Researcher: The target is a 2Fe-2S ferredoxin-type domain from Pseudomonadota, and the binder is a nanobody.

Target sequence: MPEVRVKGRDGTEQVLDAAEGTQLMETLRDSGLGVDGTCGGACSCGTCHVYVSAEWSARLPAKSEDEAMMLEALAEYVPLREGSRLSCQIRLEREVSGIVVEVAPAVE

Starting nanobody: EVQLVESGGGLVQAGGSLRLFCAASGFTIDDSNMAWLRQAPGKRREWVALILSNGKPLYADSVKDRFTISRDNAKNTVSLQMNSLKPEDTAIYFCARFDDARIDLWGQGTQVTVSS

Backbone model:
């Protein structure tokens, strides 16, 4: 089972076990660590934004144009960092077990 | 049949205004992030305005304070009010639906031409 190392918005740190092939957003939402799924669990309201550590960011597939566009739209409302990703776009396979992320501030 | 149909494009002088409409059918727009994008000749498609499912509007810097995105849930439409138009706003404007930070539905586009 892929493991996810996550720091929540409140500073809470956890190691989570995820089902292989699922979205990172689903694991974070179900953990109660500040990823709010109130818009149906999709990235539709920008609540799935995370900061991926530099080491792990380099190992992920490049952002799609759509993901990059959504992050650009959010940039005026929340801080972006080098490791900014939308967690719905990160599929948890064995290759990313041990991924390190921090939950970004919500867009409100 | 799930569709987006844009309308309201046309020719307008610089400094003028235009209102675009996007009619959705086959789904309810209040459950989705809806966006306007544009593509000028020889350029990449770029985002213009986004209205999140919770109603929050976001704008590209180039159109901020000139364009307003709105949603009418009763009519199942999204609109884009474009004020103080400039020649660089000339483009085909597309309405789009985002699902999980991916665009999964596009309209056919409506042409906006701003003459100097």
């Amino acid at each position: 089972m892929p493991e996810v190392r996550v720091k929540g918005r409140d500073g809470t740190e956890q190691v989570l076990d995820a089902a292989e092939g699922t979205q990172l957003m689903e694991t974070l939402r179900d953990s109660g660590l500040g990823v709010d799924g109130t818009c149906g669990g999709a990235c539709s309201c920008g609540t799935c934004h995370v900061y991926v550590s530099a080491e792990w960011s380099a190992r992920l597939p490049a952002k799609s144009e759509d993901e990059a566009m959504m992050l650009e739209a959010l940039a005026e409302y929340v801080p972006l960092r080098e490791g900014s990703r939308l967690s719905c776009q990160i599929r948890l396979e064995r290759e990313v077990s041990g991924i390190v992320v921090e939950v970004a501030p919500a867009v409100e | 049949e799930v569709q987006l149909v844009e309308s309201g494009g046309g020719l307008v002088q610089a400094g003028g205004s235009l209102r675009l409409f996007c009619a959705a059918s086959g789904f309810t727009i209040d459950d989705s992030n809806m966006a306007w994008l544009r593509q000028a000749p020889g350029k990449r498609r770029e985002w213009v305005a986004l209205i999140l499912s919770n109603g929050k509007p976001l704008y590209a810097d180039s159109v901020k304070d000139r364009f307003t995105i709105s949603r009418d849930n009763a009519k199942n439409t999204v609109s884009l009010q474009m004020n103080s138009l400039k020649p660089e706003d000339t483009a085909i404007y597309f309405c789009a639906r985002f699902d999980d930070a991916r665009i999964d539905l596009w309209g056919q586009g409506t042409q906006v031409t701003v003459s100097s």

Where is the site?

Modeller: It spans the target's helical stretch from Glu65 to Tyr77, the cysteine-rich segment around Ser44, and the area around Gln89. Numbering runs sequentially along each chain, not by an antibody scheme. All structures and binding changes here are computed, not measured in the lab.

Researcher: Does mutating the binder's asparagine 54 to arginine, leucine 58 to alanine and tyrosine 59 to histidine, all in CDR2, strengthen its hold?

Modeller: Yes, predicted binding strengthens greatly, and this becomes the baseline. Ala58 trades packing on target Tyr77 for Glu76, and His59 gains a backbone hydrogen bond to that glutamate. Arg54 only grazes target Cys45. Framework Asp61 no longer sits close to Glu76, which may relieve repulsion between the acids.

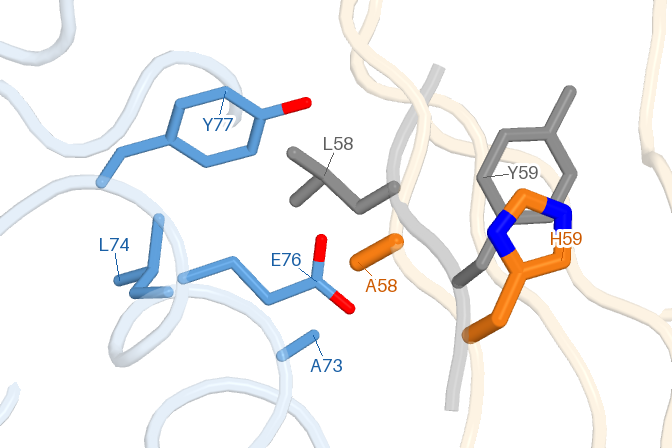
Leucine 58 to alanine and tyrosine 59 to histidine by target Ala73, Glu76 and Tyr77, with old side chains gray, new ones orange and the target blue. Only one of the repeated predictions is pictured each time, with dashes for its possible hydrogen bonds; the text follows the consensus of the predictions, so the two can differ.

Researcher: Can leucine 52 to tyrosine, arginine 54 to asparagine and alanine 58 to leucine be regarded as beneficial?

Modeller: No, they are predicted to be highly detrimental, leaving no reliable pose. Leu52 rests on target Leu74 in the baseline. Tyrosine might fit poorly there, but the two reversions confound that reading.

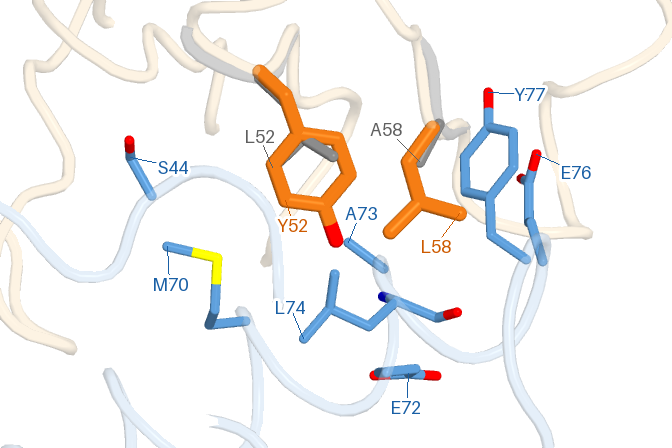
Leucine 52 to tyrosine and alanine 58 to leucine, overlaid on the baseline pose near target Met70, Leu74 and Tyr77.

Researcher: How do aspartate 31 to glycine, leucine 52 to histidine and aspartate 100 to glycine alter the interaction?

Modeller: The modelled interaction is greatly diminished, with no dependable placement. CDR1's Asp31 has no steady contact to lose, so likelier causes are replacing hydrophobic Leu52 or CDR3's Asp100, which lies against target Cys88.

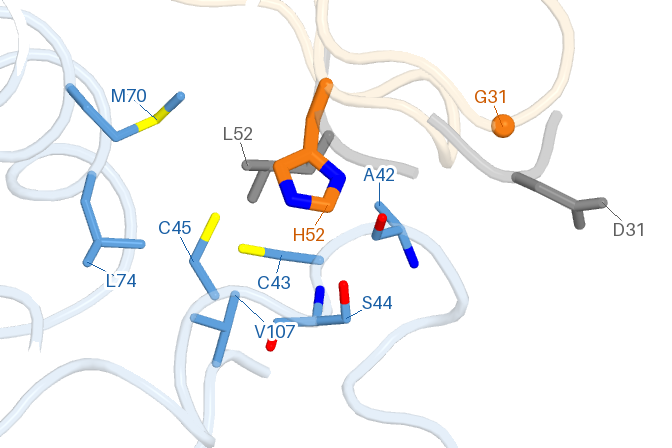
Leucine 52 to histidine and aspartate 31 to glycine near target Ala42, Cys45 and Leu74.

Researcher: What happens with aspartate 31 to tyrosine and serine 32 to arginine, in CDR1?

Modeller: Predicted binding improves, giving a new baseline. Neither old residue holds a steady contact, and nor does Arg32. The larger Tyr31 reaches target Thr38, a plausible contribution, though the mutations aren't separated.

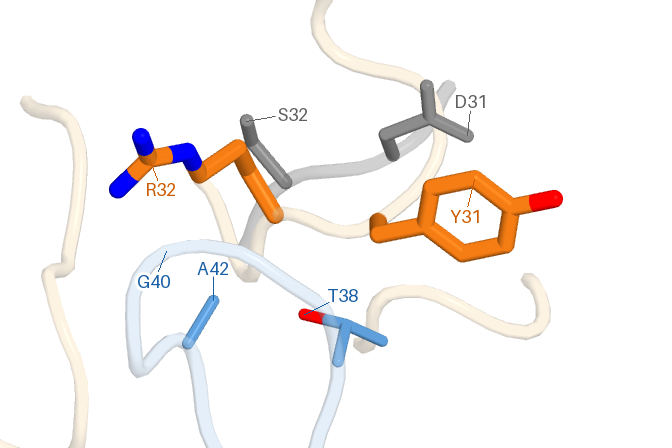
Aspartate 31 to tyrosine and serine 32 to arginine near target Thr38, Gly40 and Ala42.

Researcher: Would leucine 50 to asparagine, serine 53 to leucine and aspartate 100 to glutamate hurt the grip?

Modeller: Yes, predicted binding weakens severely, and no convincing complex emerges. Leu50 covers target Met70 and Ala73, a greasy patch ill suited to asparagine. Asp100 hydrogen-bonds to target Gln23 and the Cys43 backbone, where glutamate may be too long.

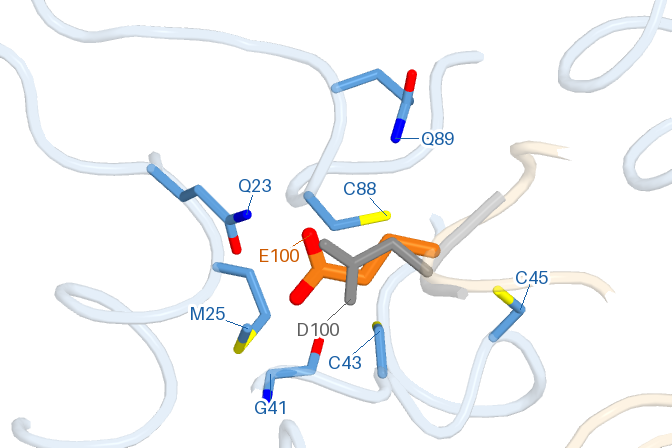
Aspartate 100 to glutamate, overlaid on the baseline pose near target Gln23, Cys43 and Cys88.

Researcher: Could aspartate 30 to serine, asparagine 33 to leucine and alanine 58 to leucine weaken the interaction?

Modeller: Yes, the prediction is weaker. Position 30 makes no steady contact either way, and position 33 shifts from target Met70 to Cys45. Leu58 regains target Tyr77, but Asp61 again approaches Glu76, and framework Trp47 loses its hydrogen bond to target Glu72.

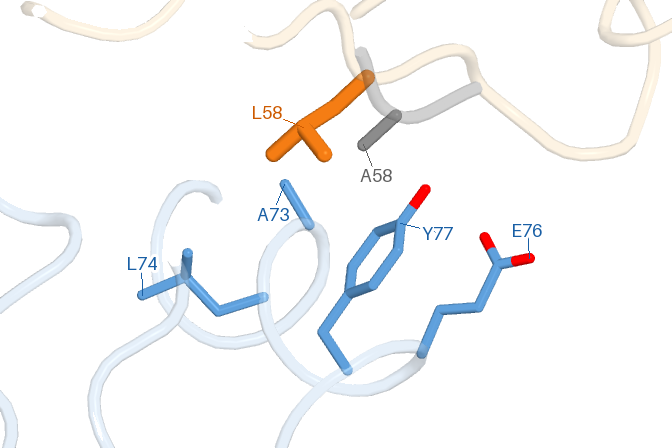
Alanine 58 to leucine beside target Ala73, Glu76 and Tyr77.

Researcher: Do tyrosine 31 to phenylalanine, serine 53 to leucine, phenylalanine 98 to lysine and alanine 101 to leucine strengthen the hold?

Modeller: No, predicted binding gets much weaker. Leu53 and Leu101 add packing, but Phe31 loses target Thr38. Where CDR3's Phe98 rests on target Met70, lysine only brushes it, suggesting a charged chain is a poor substitute for the ring.

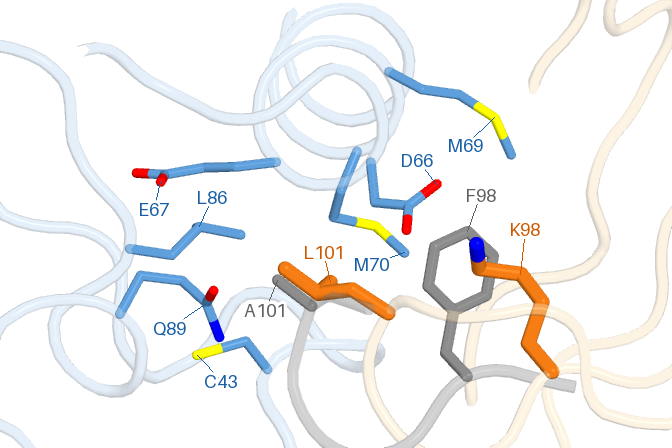
Alanine 101 to leucine and phenylalanine 98 to lysine near target Asp66, Met70 and Gln89.

Researcher: Are proline 57 to aspartate and arginine 102 to tryptophan beneficial?

Modeller: No, they are predicted to be very detrimental, with no trustworthy pose. Pro57's backbone hydrogen-bonds to target Tyr77, and Arg102 bonds to target Gln89. Losing proline may loosen CDR2, while a rigid indole may not reproduce arginine's bond.

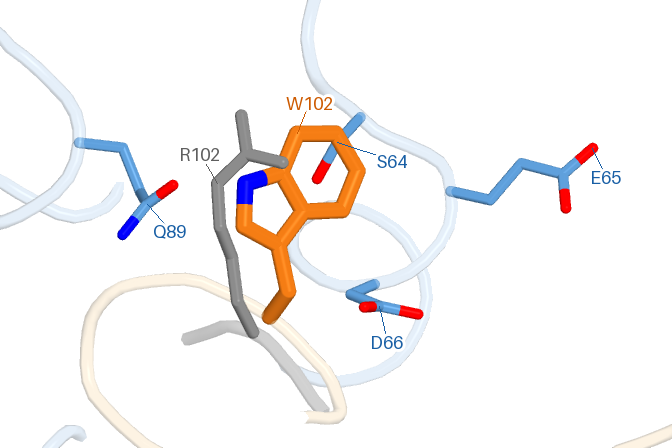
Arginine 102 to tryptophan, overlaid on the baseline pose near target Asp66 and Gln89.

Researcher: State how tyrosine 31 to aspartate, arginine 54 to histidine and alanine 58 to leucine alter the interaction.

Modeller: The computed interaction is sharply diminished. Baseline Arg54 now forms a salt bridge with target Asp36, which the shorter, mostly neutral histidine gives up for packing on Cys45. Asp31 loses target Thr38, and Leu58 again comes with Asp61 near target Glu76.

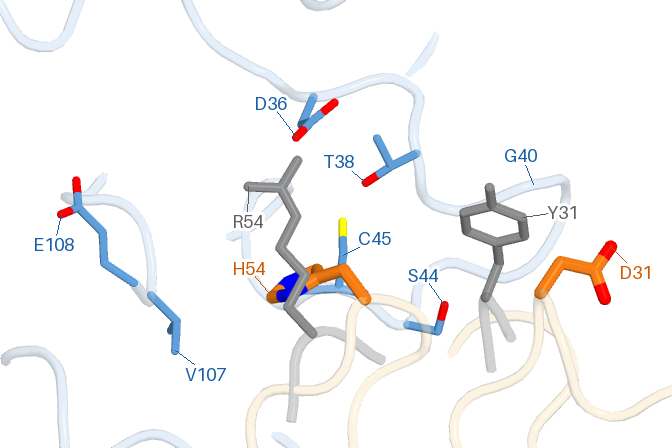
Arginine 54 to histidine and tyrosine 31 to aspartate near target Asp36, Thr38 and Cys45.

Researcher: What happens with histidine 59 to tyrosine, aspartate 100 to leucine, alanine 101 to valine and arginine 102 to asparagine?

Modeller: Predicted binding deteriorates badly, and the placement becomes uncertain. All four original residues hydrogen-bond to the target. Leucine cannot make Asp100's side-chain bonds, though any of these mutations could contribute.

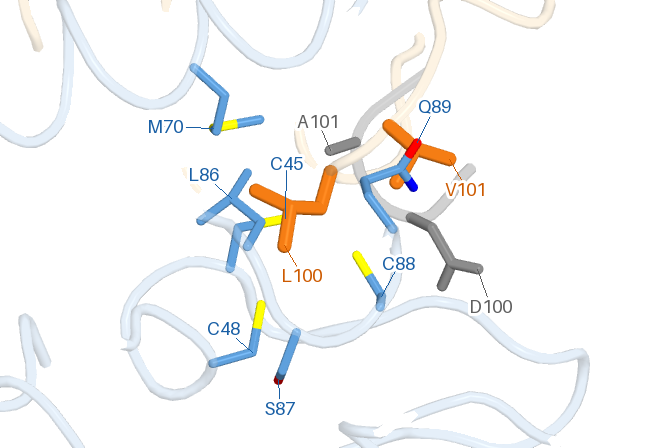
Aspartate 100 to leucine and alanine 101 to valine, overlaid on the baseline pose near target Leu86, Cys88 and Gln89.

Researcher: Would leucine 50 to phenylalanine, leucine 52 to tryptophan and lysine 56 to arginine hurt the grip?

Modeller: Yes, they are expected to weaken it. Phe50 keeps target Met70 and Ala73, Arg56 stays on Tyr77, and Trp52 spreads beyond Leu74 towards Ser44. Yet Asp100 loses its bond to target Gln23, so the extra bulk may shift the binder.

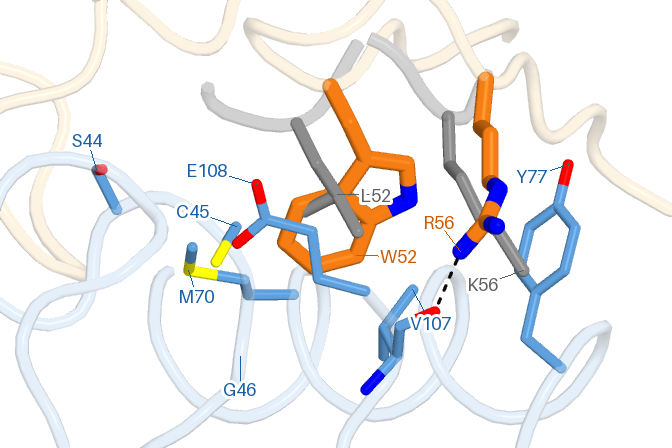
Leucine 52 to tryptophan and lysine 56 to arginine near target Ser44, Met70 and Tyr77.

Researcher: Could arginine 32 to isoleucine and serine 53 to leucine weaken the interaction?

Modeller: Yes, predicted binding falls. Position 32 still has no steady partner. Leu53 presses on target Cys39, Ser44 and Cys45, where serine only skims Ser44. That packing apparently fails to offset losing Arg54's salt bridge and Asp100's bonds to target Gln23 and Cys43.

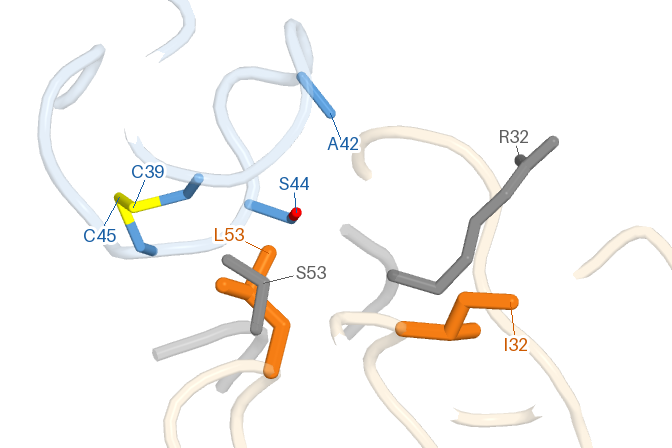
Serine 53 to leucine and arginine 32 to isoleucine near target Cys39, Ser44 and Cys45.

Researcher: Do asparagine 33 to isoleucine, leucine 50 to isoleucine, serine 53 to aspartate and phenylalanine 98 to tyrosine strengthen the hold?

Modeller: Yes, predicted binding strengthens, and this becomes the baseline. Ile33 adds target Cys45 to its Met70 contact, while Ile50 preserves leucine's packing. Asp53 meets target Thr38 and hydrogen-bonds to Ser44. Tyr98 keeps a ring on Met70 and adds a bond to the target's Asp66 backbone. The chemistry looks well matched, but no mutation takes sole credit.

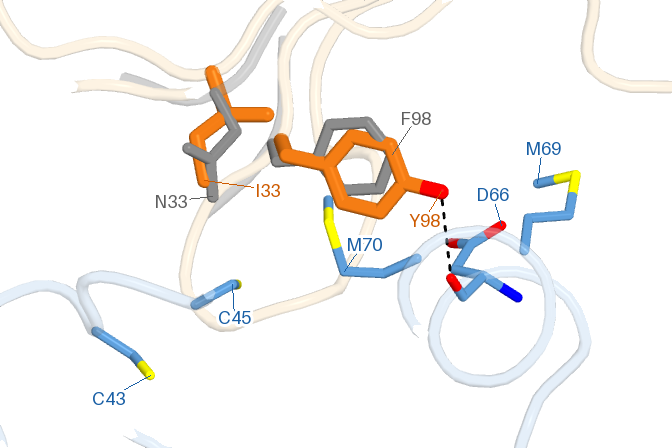
Phenylalanine 98 to tyrosine and asparagine 33 to isoleucine near target Cys45, Asp66 and Met70.

Researcher: Can isoleucine 33 to valine, aspartate 53 to histidine and arginine 102 to serine be considered beneficial?

Modeller: No, they are predicted to be detrimental. Val33 exchanges target Cys45 for Ser44, His53 loses the hydrogen bond to Ser44, and Ser102 seems too short to bond with target Gln89. Arg54's salt bridge also disappears.

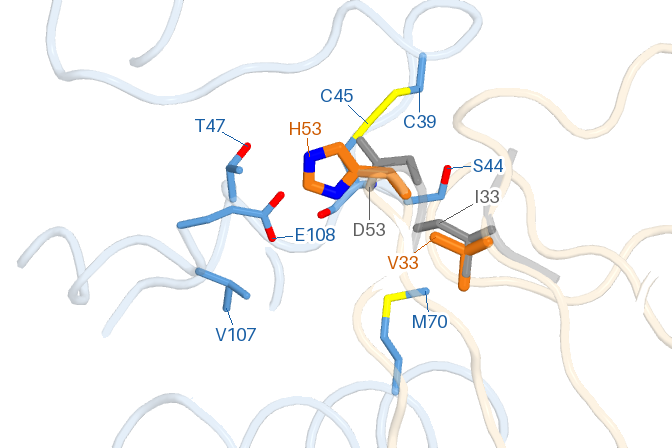
Aspartate 53 to histidine and isoleucine 33 to valine near target Ser44, Cys45 and Met70.

Researcher: How do aspartate 53 to tyrosine, lysine 56 to asparagine, aspartate 100 to isoleucine and isoleucine 103 to lysine alter the interaction?

Modeller: The predicted interaction is drastically diminished, without a credible pose. Both hydrogen-bonding aspartates go, along with Lys56, which lies on target Tyr77, and Ile103, which lies on target Asp66. Their effects can't be untangled.

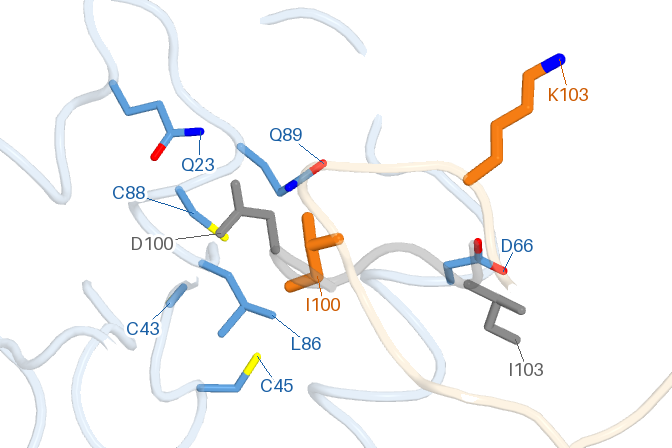
Aspartate 100 to isoleucine and isoleucine 103 to lysine, overlaid on the baseline pose near target Gln23, Asp66 and Cys88.

Researcher: What happens with isoleucine 33 to valine, alanine 58 to leucine and aspartate 99 to isoleucine?

Modeller: Predicted binding stays about level, so the baseline stands. Val33 loosens on target Cys45 and Met70, Leu58 adds Leu74 and Tyr77, and position 99 remains peripheral. Arg54 gains a salt bridge to target Glu108. Gains and losses may cancel, so leucine at 58 can evidently be accommodated.

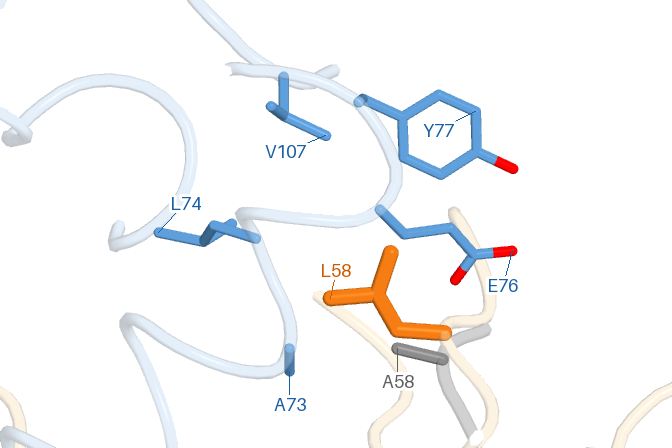
Alanine 58 to leucine beside target Ala73, Leu74 and Tyr77.

Researcher: Would leucine 52 to isoleucine and arginine 102 to leucine hurt the grip?

Modeller: Yes, the modelled grip weakens. Ile52 leaves target Leu74 and Val107 for Tyr77, suggesting shape matters as well as hydrophobicity. Leu102 touches target Gln89 but has no side-chain donor to replace arginine's hydrogen bond.

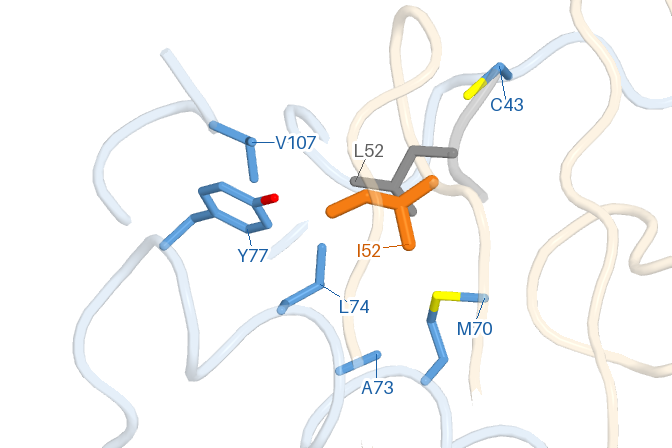
Leucine 52 to isoleucine near target Leu74, Tyr77 and Val107.

Researcher: Could lysine 56 to methionine, alanine 58 to histidine and isoleucine 103 to serine weaken the interaction?

Modeller: Yes, predicted binding drops steeply. Met56 keeps target Tyr77 but loses Glu108, and His58 gains a bond to Glu76. Ser103 loses the backbone bond and most contact with target Asp66. Framework Leu37 and Trp47 also release target Met69 and Glu72, respectively, perhaps loosening the hold on that helix.

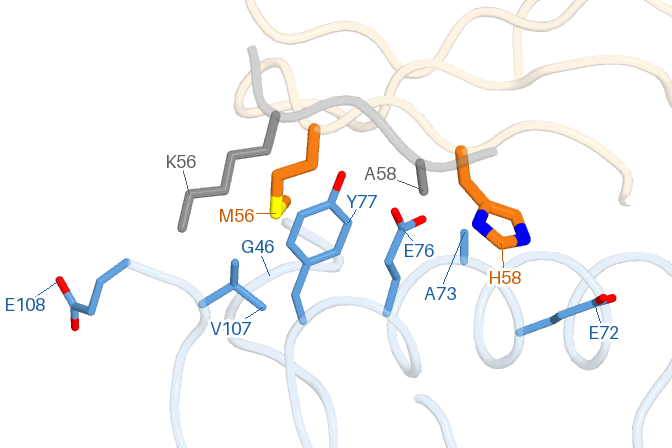
Lysine 56 to methionine and alanine 58 to histidine near target Glu76, Tyr77 and Glu108.

Researcher: Which design comes out best?

Modeller: The one carrying Tyr31, Arg32, Ile33, Ile50, Asp53, Arg54, Ala58, His59 and Tyr98. It has a confidently modelled interface and far better predicted binding than the start.

Final nanobody: EVQLVESGGGLVQAGGSLRLFCAASGFTIDYRIMAWLRQAPGKRREWVAIILDRGKPAHADSVKDRFTISRDNAKNTVSLQMNSLKPEDTAIYFCARYDDARIDLWGQGTQVTVSS

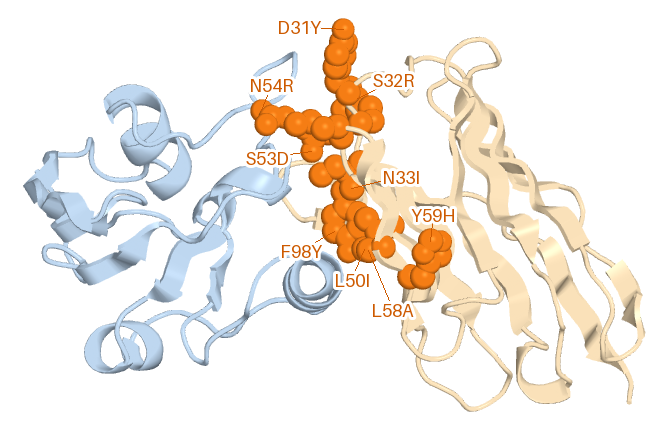
The whole final complex, with the target pale blue, the binder pale orange and side chains that differ from the start as orange spheres.

Researcher: What does this target want from a binder?

Modeller: The predictions favor hydrophobic cover for target Met69, Met70, Ala73 and Leu74, supplied by Ile33, Leu37, Trp47, Ile50, Leu52 and the Tyr98 ring. Around that, they favor polar partners: Asp53 for target Ser44, Arg54 for Asp36, Asp100 for Gln23 and Cys43, and Arg102 for Gln89. Binder positions 57, 59 and 103 add backbone hydrogen bonds, with Lys56 against target Tyr77 and a small residue sufficient at 58.

Since the mutations come in groups, individual preferences remain inferences. The predictions argue against replacing Leu52, Asp100 or Arg102, putting a polar side chain at 50 or lysine at 98, and adding bulk at the expense of existing hydrogen bonds.